# Editing a minibinder against methylmalonyl-CoA epimerase

Our target is methylmalonyl-CoA epimerase: MDFGPITLDHIGIATENLDNGSPFWRLIGLTQGPHDERVGDQGVTTRFFSTDAGETRSPPKIELLEPTGPDTPIGRFLARRGPGVQQVCFRVGDLEGLIQHLMDHGVRMIDETPRQGAGGMRIAFVHPKSTGGVLVELSSKDEGA

We start from this 65-residue minibinder: SEEEDEKAFDKFLEYKSLYEKGKISEEEFLKLVKGLVDEDFEETYKKYGLMALTLAMLNYFYYRR

Modelled complex:
Amino acid sequence: MDFGPITLDHIGIATENLDNGSPFWRLIGLTQGPHDERVGDQGVTTRFFSTDAGETRSPPKIELLEPTGPDTPIGRFLARRGPGVQQVCFRVGDLEGLIQHLMDHGVRMIDETPRQGAGGMRIAFVHPKSTGGVLVELSSKDEGA
Amino acid sequence: SEEEDEKAFDKFLEYKSLYEKGKISEEEFLKLVKGLVDEDFEETYKKYGLMALTLAMLNYFYYRR
């Protein structure tokens, strides 16, 4: 089965405060991004820390997720679970093909078809029951250009 | 219980699928969702949309153990 390359994009970590959530990632030497980003339609402000690029143009990142309010997805996660890994995201070339393959093999999808995500990405979430307990995001570039 | 929570979230996903396919209205969808939980998630849906509601419901049923 070939759905194009599958690469780790980021690990999303819920935090109540970006500044309190950052010190460890700096101490192990990750490169902090130049700007925090408010993602208003997801109710978060994000800060990322990139791993080494090696030969990749898009190295995997730690992405801290500070909620903009208590009634946001991250705010509700924090209320229930406290700070911690909220999601792991992989980029994939053929998102629709991978979703269908997963459903054909009994994987429970939260999204059975891609939806619009941030930054021109199409996304679909996988139910953590099928992943061993992790909310997995699958993403693909909207390559309409 | 864990079993009841899993069944309730499965029902939520069923209602979500029906709504996304246009087989039930937004009003019918929100009414069905309200029957699954003891909390009010309508504001989350109205402010942040279906994906935010879905993640909130996942947190409600899956992560509160």
């Amino acid at each position: 089965m070939d759905f194009g390359p599958i690469t780790l994009d980021h690990i999303g970590i819920a935090t109540e405060n970006l500044d309190n959530g950052s010190p460890f990632w700096r101490l192990i030497g990750l490169t902090q991004g130049p700007h925090d980003e408010r993602v208003g339609d997801q109710g978060v402000t994000t800060r990322f820390f990139s791993t080494d690029a090696g030969e990749t143009r898009s190295p995997p990142k730690i992405e801290l997720l500070e909620p903009t309010g208590p009634d946001t997805p991250i705010g509700r996660f924090l209320a229930r679970r406290g700070p911690g890994v909220q999601q792991v995201c992989f980029r994939v070339g053929d998102l629709e093909g991978l979703i269908q393959h997963l459903m054909d093999h009994g994987v429970r999808m939260i999204d059975e078809t891609p939806r619009q995500g941030a930054g021109g990405m199409r996304i679909a979430f996988v139910h953590p029951k099928s992943t061993g307990g992790v909310l997995v995001e699958l993403s693909s570039k909207d390559e309409g250009a | 219980s864990e079993e009841e929570d899993e069944k309730a979230f499965d029902k939520f996903l069923e209602y979500k699928s029906l709504y996304e396919k246009g087989k039930i209205s937004e009003e019918e969808f929100l009414k069905l969702v309200k029957g699954l939980v003891d909390e009010d998630f309508e504001e989350t849906y109205k402010k942040y949309g279906l994906m935010a509601l879905t993640l909130a419901m996942l947190n409600y049923f899956y992560y509160r153990r």

Every structure and outcome here is a computer prediction, and nothing has been measured.

## T44R

We begin at Thr44, in the binder's third helix. The starting design has no reliable placement on the target, so I can't say what it touches. Here's my read on T44R: the prediction points to a loss in affinity. The variant doesn't settle into place either, leaving no contacts to explain why.

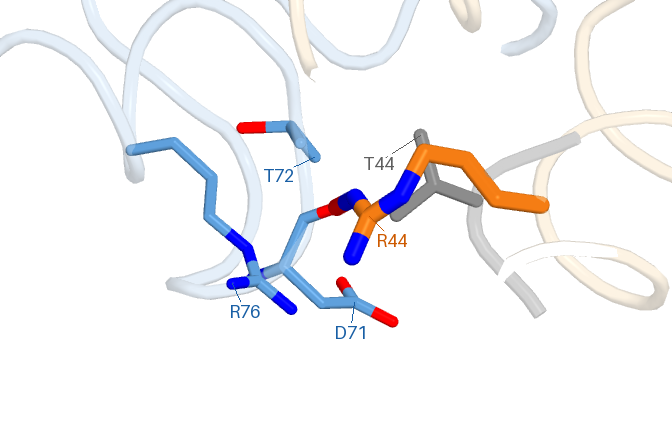
T44R, with the old side chain gray, the new one orange, and target Asp71, Thr72 and Arg76 blue. In every panel, a dashed line is a polar contact in that particular model; the text follows the consensus of the predictions, so the two can differ.

## K16R

Next, Lys16 in the binder's first helix, also without assignable contacts, becomes arginine. Computed for K16R: much tighter binding. The binder now docks convincingly, and its Arg16 makes a hydrogen bond to the backbone of target Ile110 and a salt bridge with target Asp111. Arginine's branched tip can serve both partners, which probably anchors the complex despite the target's positive Arg115 nearby. This becomes the parent, the best design so far and the base for further edits.

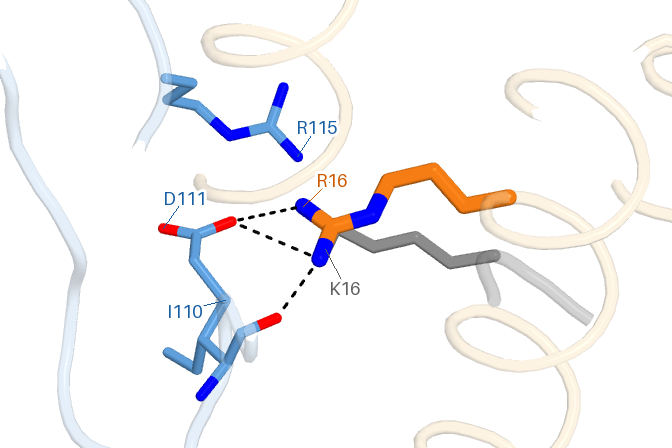
K16R beside target Ile110, Asp111 and Arg115.

## E43Y and M51L

Binder Glu43 sits near the like-charged target Asp71, while Met51, in the binder's fourth helix, rests on target Arg115 and Phe125. Note that this pair is expected to leave the complex about as stable as before. The tyrosine lies against Asp71, and the leucine keeps only Phe125. The edits may be neutral or may cancel, and we keep neither.

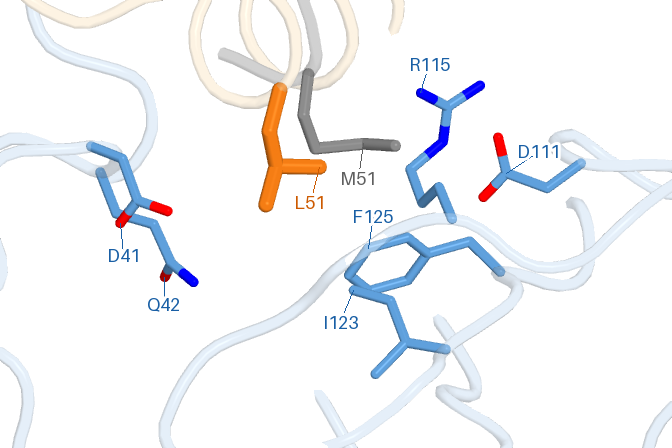
M51L among target Asp41, Gln42, Asp111, Arg115, Ile123 and Phe125.

## L13F and M51Y

Now aromatic rings replace binder Leu13, which touches target Ile110, and binder Met51, on target Arg115 and Phe125. Modelled in complex, this variant is seemingly a far weaker binder. The phenylalanine keeps Ile110, and the tyrosine adds target Asp41, Gln42 and Asp111, hydrogen-bonding to the last. But two salt bridges disappear: binder Arg16 to target Asp111, and binder Glu20 to target Arg115. I suspect the bulky tyrosine disrupts them, though L13F may contribute.

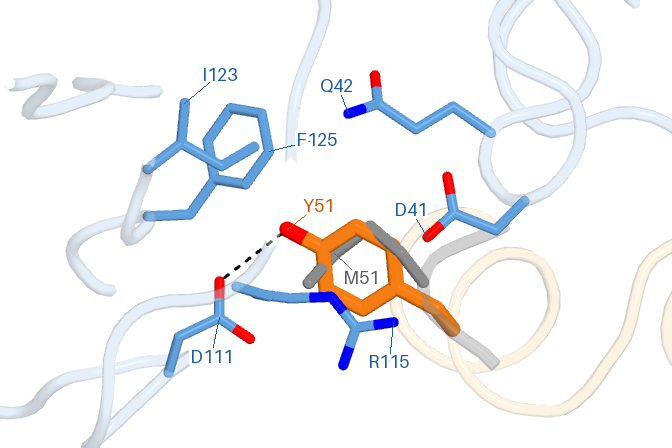
M51Y among target Asp41, Gln42, Asp111, Arg115, Ile123 and Phe125.

## T44N and M51I

Binder Thr44 hydrogen-bonds to the target's Arg76 and Asp71 backbone, and binder Met51 still meets target Arg115 and Phe125. Predicted binding with T44N and M51I improves. The asparagine keeps only the backbone bond and the isoleucine only Arg115, so the contacts don't explain the gain. We can't credit either edit alone, and both enter the parent.

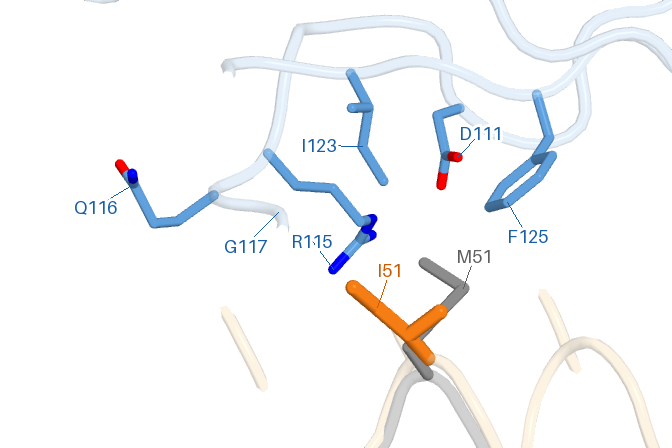
M51I with target Asp111, Arg115, Gln116, Gly117, Ile123 and Phe125.

## I51E and Y62F

Binder Ile51 leans on target Arg115, and Tyr62, further along the same helix, covers target His127, Pro128 and Lys129. In silico, this variant's affinity falls far below the parent's. The glutamate touches target Phe125 instead of pairing with Arg115, and the phenylalanine loses Pro128. Putting a negative charge against a nonpolar ring is plausibly costly, but either edit could matter.

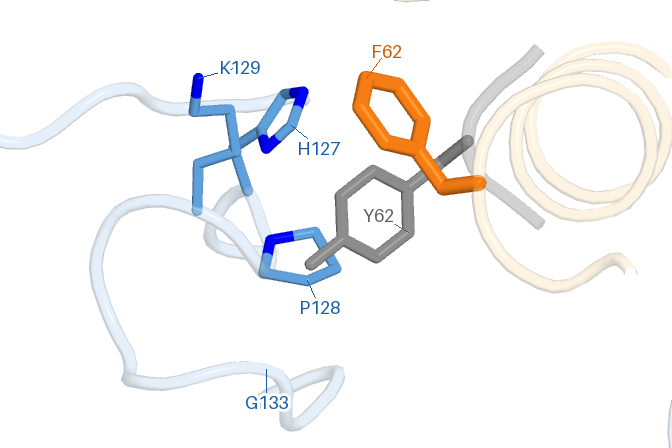
Y62F with target His127, Pro128, Lys129 and Gly133.

## I51A and T54V

Here we shorten binder Ile51, which contacts target Arg115, and replace binder Thr54, which just grazes target Ile110. My read on the prediction: probably a large loss in affinity. The valine grazes Ile110 too, while the alanine holds no lasting contact. Lost packing at 51 is my likelier explanation.

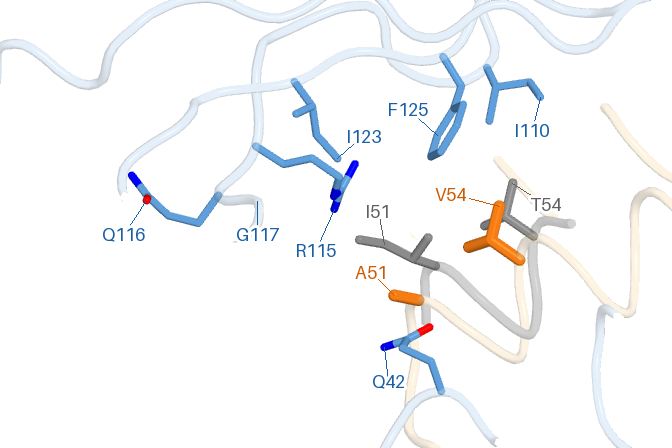
I51A and T54V near target Gln42, Ile110, Arg115, Gln116, Gly117, Ile123 and Phe125.

## L58V

Leu58, in the binder's fourth helix, nestles against target Ile110, His127 and Pro128. Computed for L58V: weaker binding. Valine loses His127, although binder Glu6 gains a backbone hydrogen bond to target Arg108 and binder Tyr62 reaches target Gly133. This patch apparently needs leucine's extra reach.

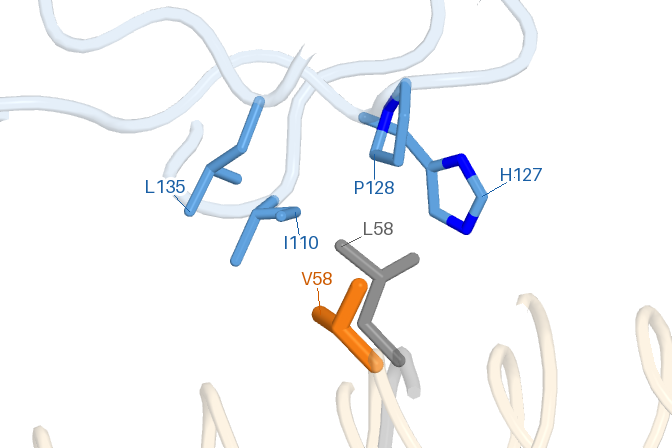
L58V with target Ile110, His127, Pro128 and Leu135.

## R16L and N59L

Recall that binder Arg16 bonds to target Ile110 and Asp111. Binder Asn59 only brushes target Phe77 and Arg80. Making both leucine is expected to weaken the complex severely, and the binder no longer finds a dependable position. Leucine can make neither of arginine's bonds, which fits what K16R taught us, though I can't exclude N59L.

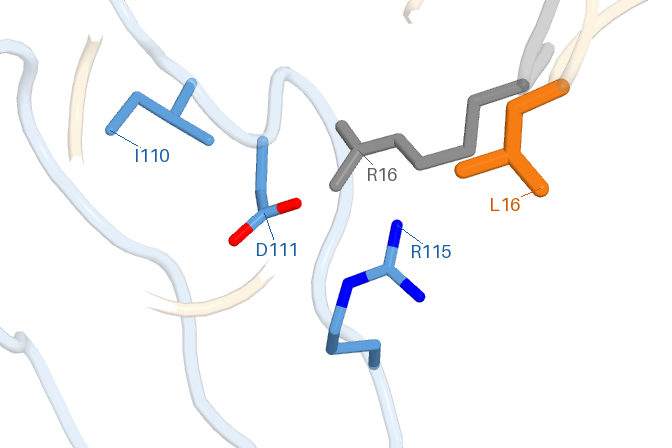
R16L, with the variant laid onto the parent's pose, beside target Ile110, Asp111 and Arg115.

## I51G and Y63F

Binder Ile51 meets target Arg115, and Tyr63, in the binder's tail, meets target Arg81. The modelled variant looks like a much weaker binder. The phenylalanine keeps Arg81 and adds target Pro128, while the glycine makes no stable contact. Glycine removes packing and tends to loosen helices, so it is my main suspect.

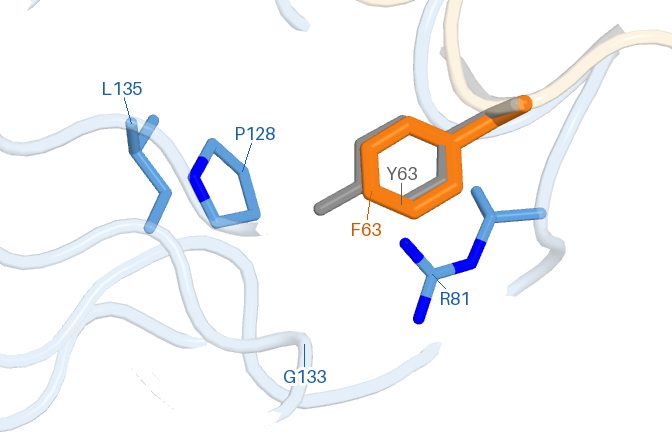
Y63F with target Arg81, Pro128, Gly133 and Leu135.

## F41L and N44T

Phe41, in a binder loop, lies on target Arg76, and binder Asn44 bonds to the backbone of target Asp71. Predicted binding with F41L and N44T roughly holds. Both new side chains merely skim Arg76, the threonine also skims Asp71, and binder Tyr63 picks up target Arg80, perhaps compensating. The parent stays.

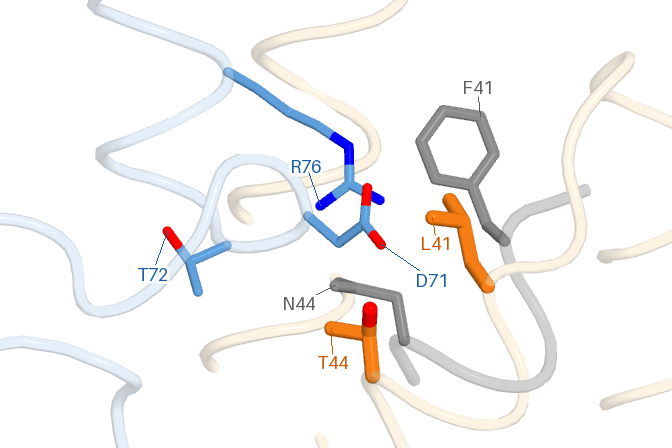
N44T and F41L near target Asp71, Thr72 and Arg76.

## N44Y and Y63F

This variant edits binder Asn44, with its bond to target Asp71, and binder Tyr63, on target Arg81. In silico, affinity improves over the parent. The new tyrosine trades that bond for packing across target Thr72, Pro73 and Arg76, and the phenylalanine again adds target Pro128. Binder Leu55 and Asn59 settle onto target Leu135 and Arg80 respectively, while binder Tyr48 leaves target Gly43. Broader packing probably explains the pair's gain, and we carry both edits forward.

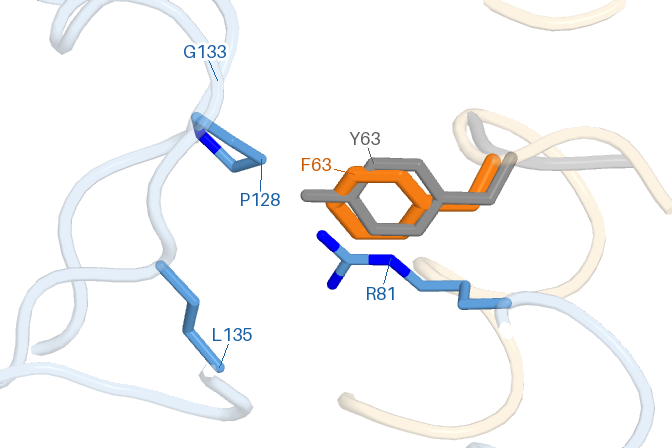
Y63F beside target Arg81, Pro128, Gly133 and Leu135.

## F41M and Y44I

Binder Phe41 and Tyr44 share target Arg76, with the tyrosine also covering target Thr72 and Pro73. My read on the model: probably a loss in affinity. The methionine hardly reaches Arg76, and the isoleucine misses Pro73. Binder Glu39, Asp40 and Tyr48 gain contacts, but binder Glu6 loses its salt bridge to target Arg108 and binder Leu13 leaves target Ile110. Rings may simply fit around Arg76 better.

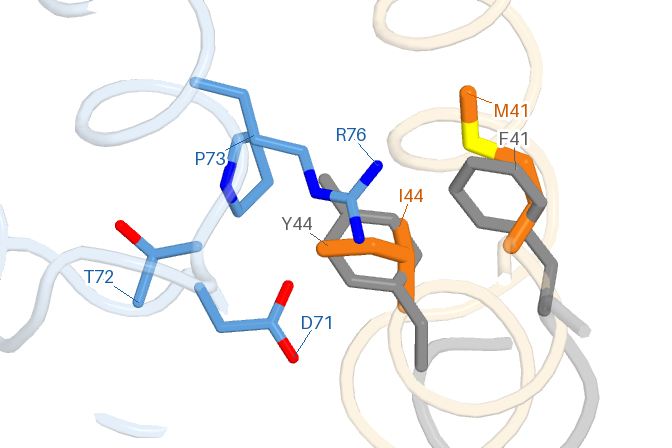
Y44I and F41M with target Asp71, Thr72, Pro73 and Arg76.

## Y44Q and Y60Q

Two binder tyrosines become glutamine: Tyr44, on target Thr72, Pro73 and Arg76, and Tyr60, on target Arg80. Computed for this pair: weaker binding. The glutamines hydrogen-bond to Arg76 and Arg80 respectively, but the ring packing goes. Binder Asn59 also loses target Arg80, and binder Glu2 its salt bridge to target Lys129. Water competes for hydrogen bonds, so these may be poor repayment.

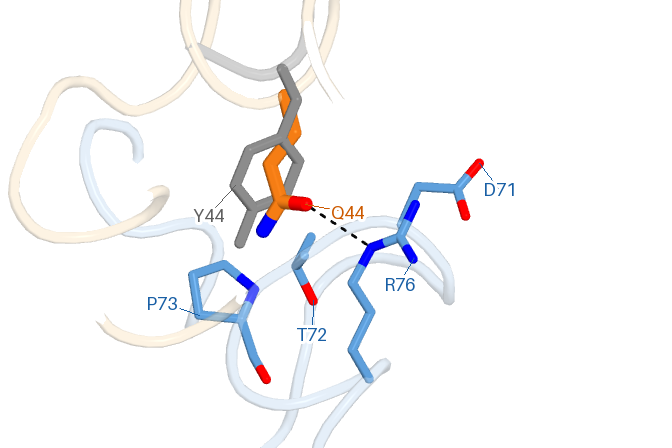
Y44Q with target Asp71, Thr72, Pro73 and Arg76.

## S17N and Y45F

Neither Ser17, in the binder's first helix, nor Tyr45, in its third, consistently touches the target. These edits are expected to leave the complex's strength essentially unchanged. The replacements make no lasting contact either, which is probably why, although binder Leu13 and Asn59 lose their packing. We keep the parent.

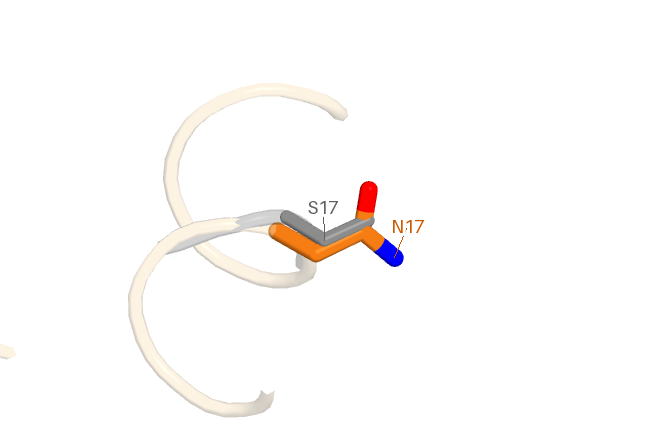
S17N, with no target residue close enough to draw.

## Y44I

Now we edit binder Tyr44 alone, where it spans target Thr72, Pro73 and Arg76. Modelled in complex, the Y44I variant is seemingly a weaker binder. Isoleucine touches the same three residues. Binder Glu39 gains a salt bridge to target Arg80 and binder Asp40 a backbone hydrogen bond to target Arg76, while binder Glu43 approaches the like-charged target Asp71. The contacts don't settle the cause, but a flat ring may cover this surface better.

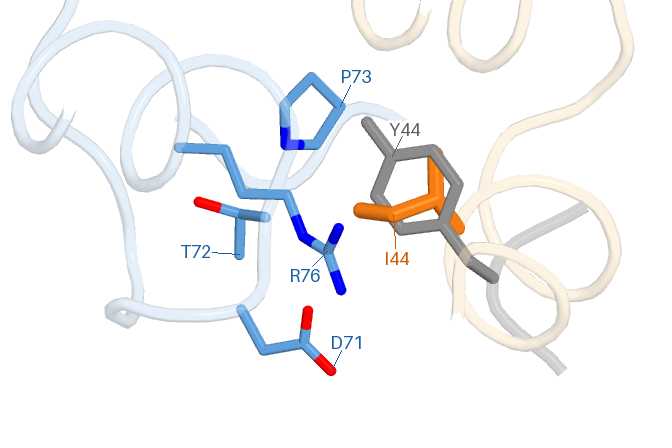
Y44I beside target Asp71, Thr72, Pro73 and Arg76.

## Y44I and L55F

We pair that same edit, at target Thr72, Pro73 and Arg76, with an enlargement of binder Leu55, which touches target Leu135. In silico, affinity declines sharply from the parent's. The isoleucine loses Pro73, and the phenylalanine reaches target Phe125 as well as Leu135. The drop exceeds that of Y44I alone, so I infer that a ring at 55 crowds the interface.

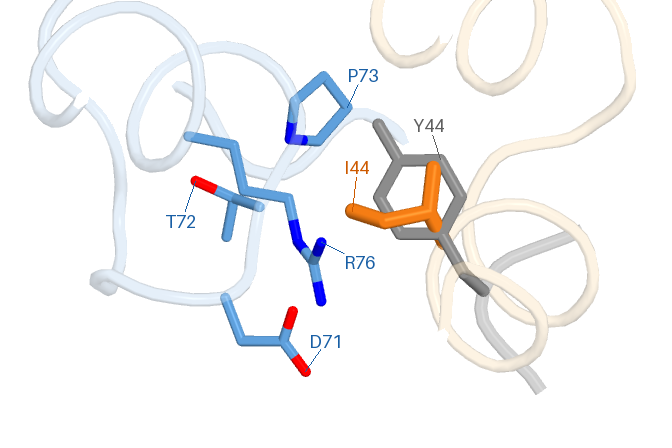
Y44I near target Asp71, Thr72, Pro73 and Arg76.

## What this target wants

The best design carries K16R, T44Y, M51I and Y63F, docks with confidence, and is predicted to bind far better than the start.

Here is its sequence: SEEEDEKAFDKFLEYRSLYEKGKISEEEFLKLVKGLVDEDFEEYYKKYGLIALTLAMLNYFYFRR

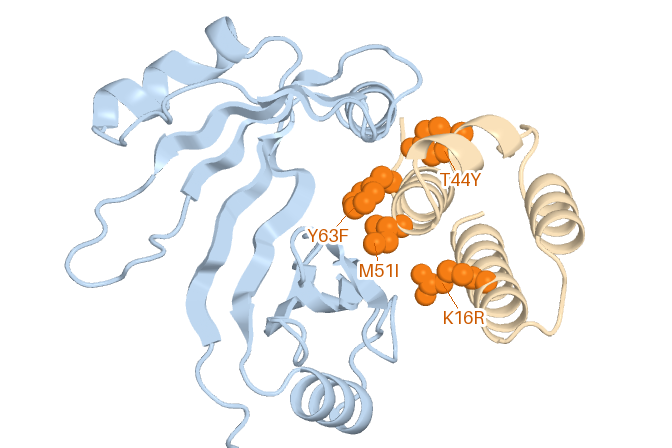
The final complex, with the target pale blue, the binder pale orange, and side chains that differ from the start as orange spheres.

Above all, the predictions favor arginine at binder position 16, bonding to the target's Asp111 and Ile110 backbone. Single edits also favor tyrosine over isoleucine at 44, across target Thr72, Pro73 and Arg76, and leucine over valine at 58, against target Ile110, His127 and Pro128.

Paired edits suggest, less firmly, a medium-sized hydrophobic side chain such as isoleucine at 51, facing target Arg115 and Phe125, and leucine at 55. The favored design also lays aromatic rings at 41, 60, 62 and 63 against the target's Arg76, Arg80, Lys129 and Arg81, while the binder's Glu2, Glu6, Glu20 and Glu39 supply salt bridges.

The predictions argue against removing the arginine at 16, shortening 58 or giving up the ring at 44. With the caution that paired edits require, they also argue against a ring at 55 and anything tiny, acidic or as bulky as tyrosine at 51.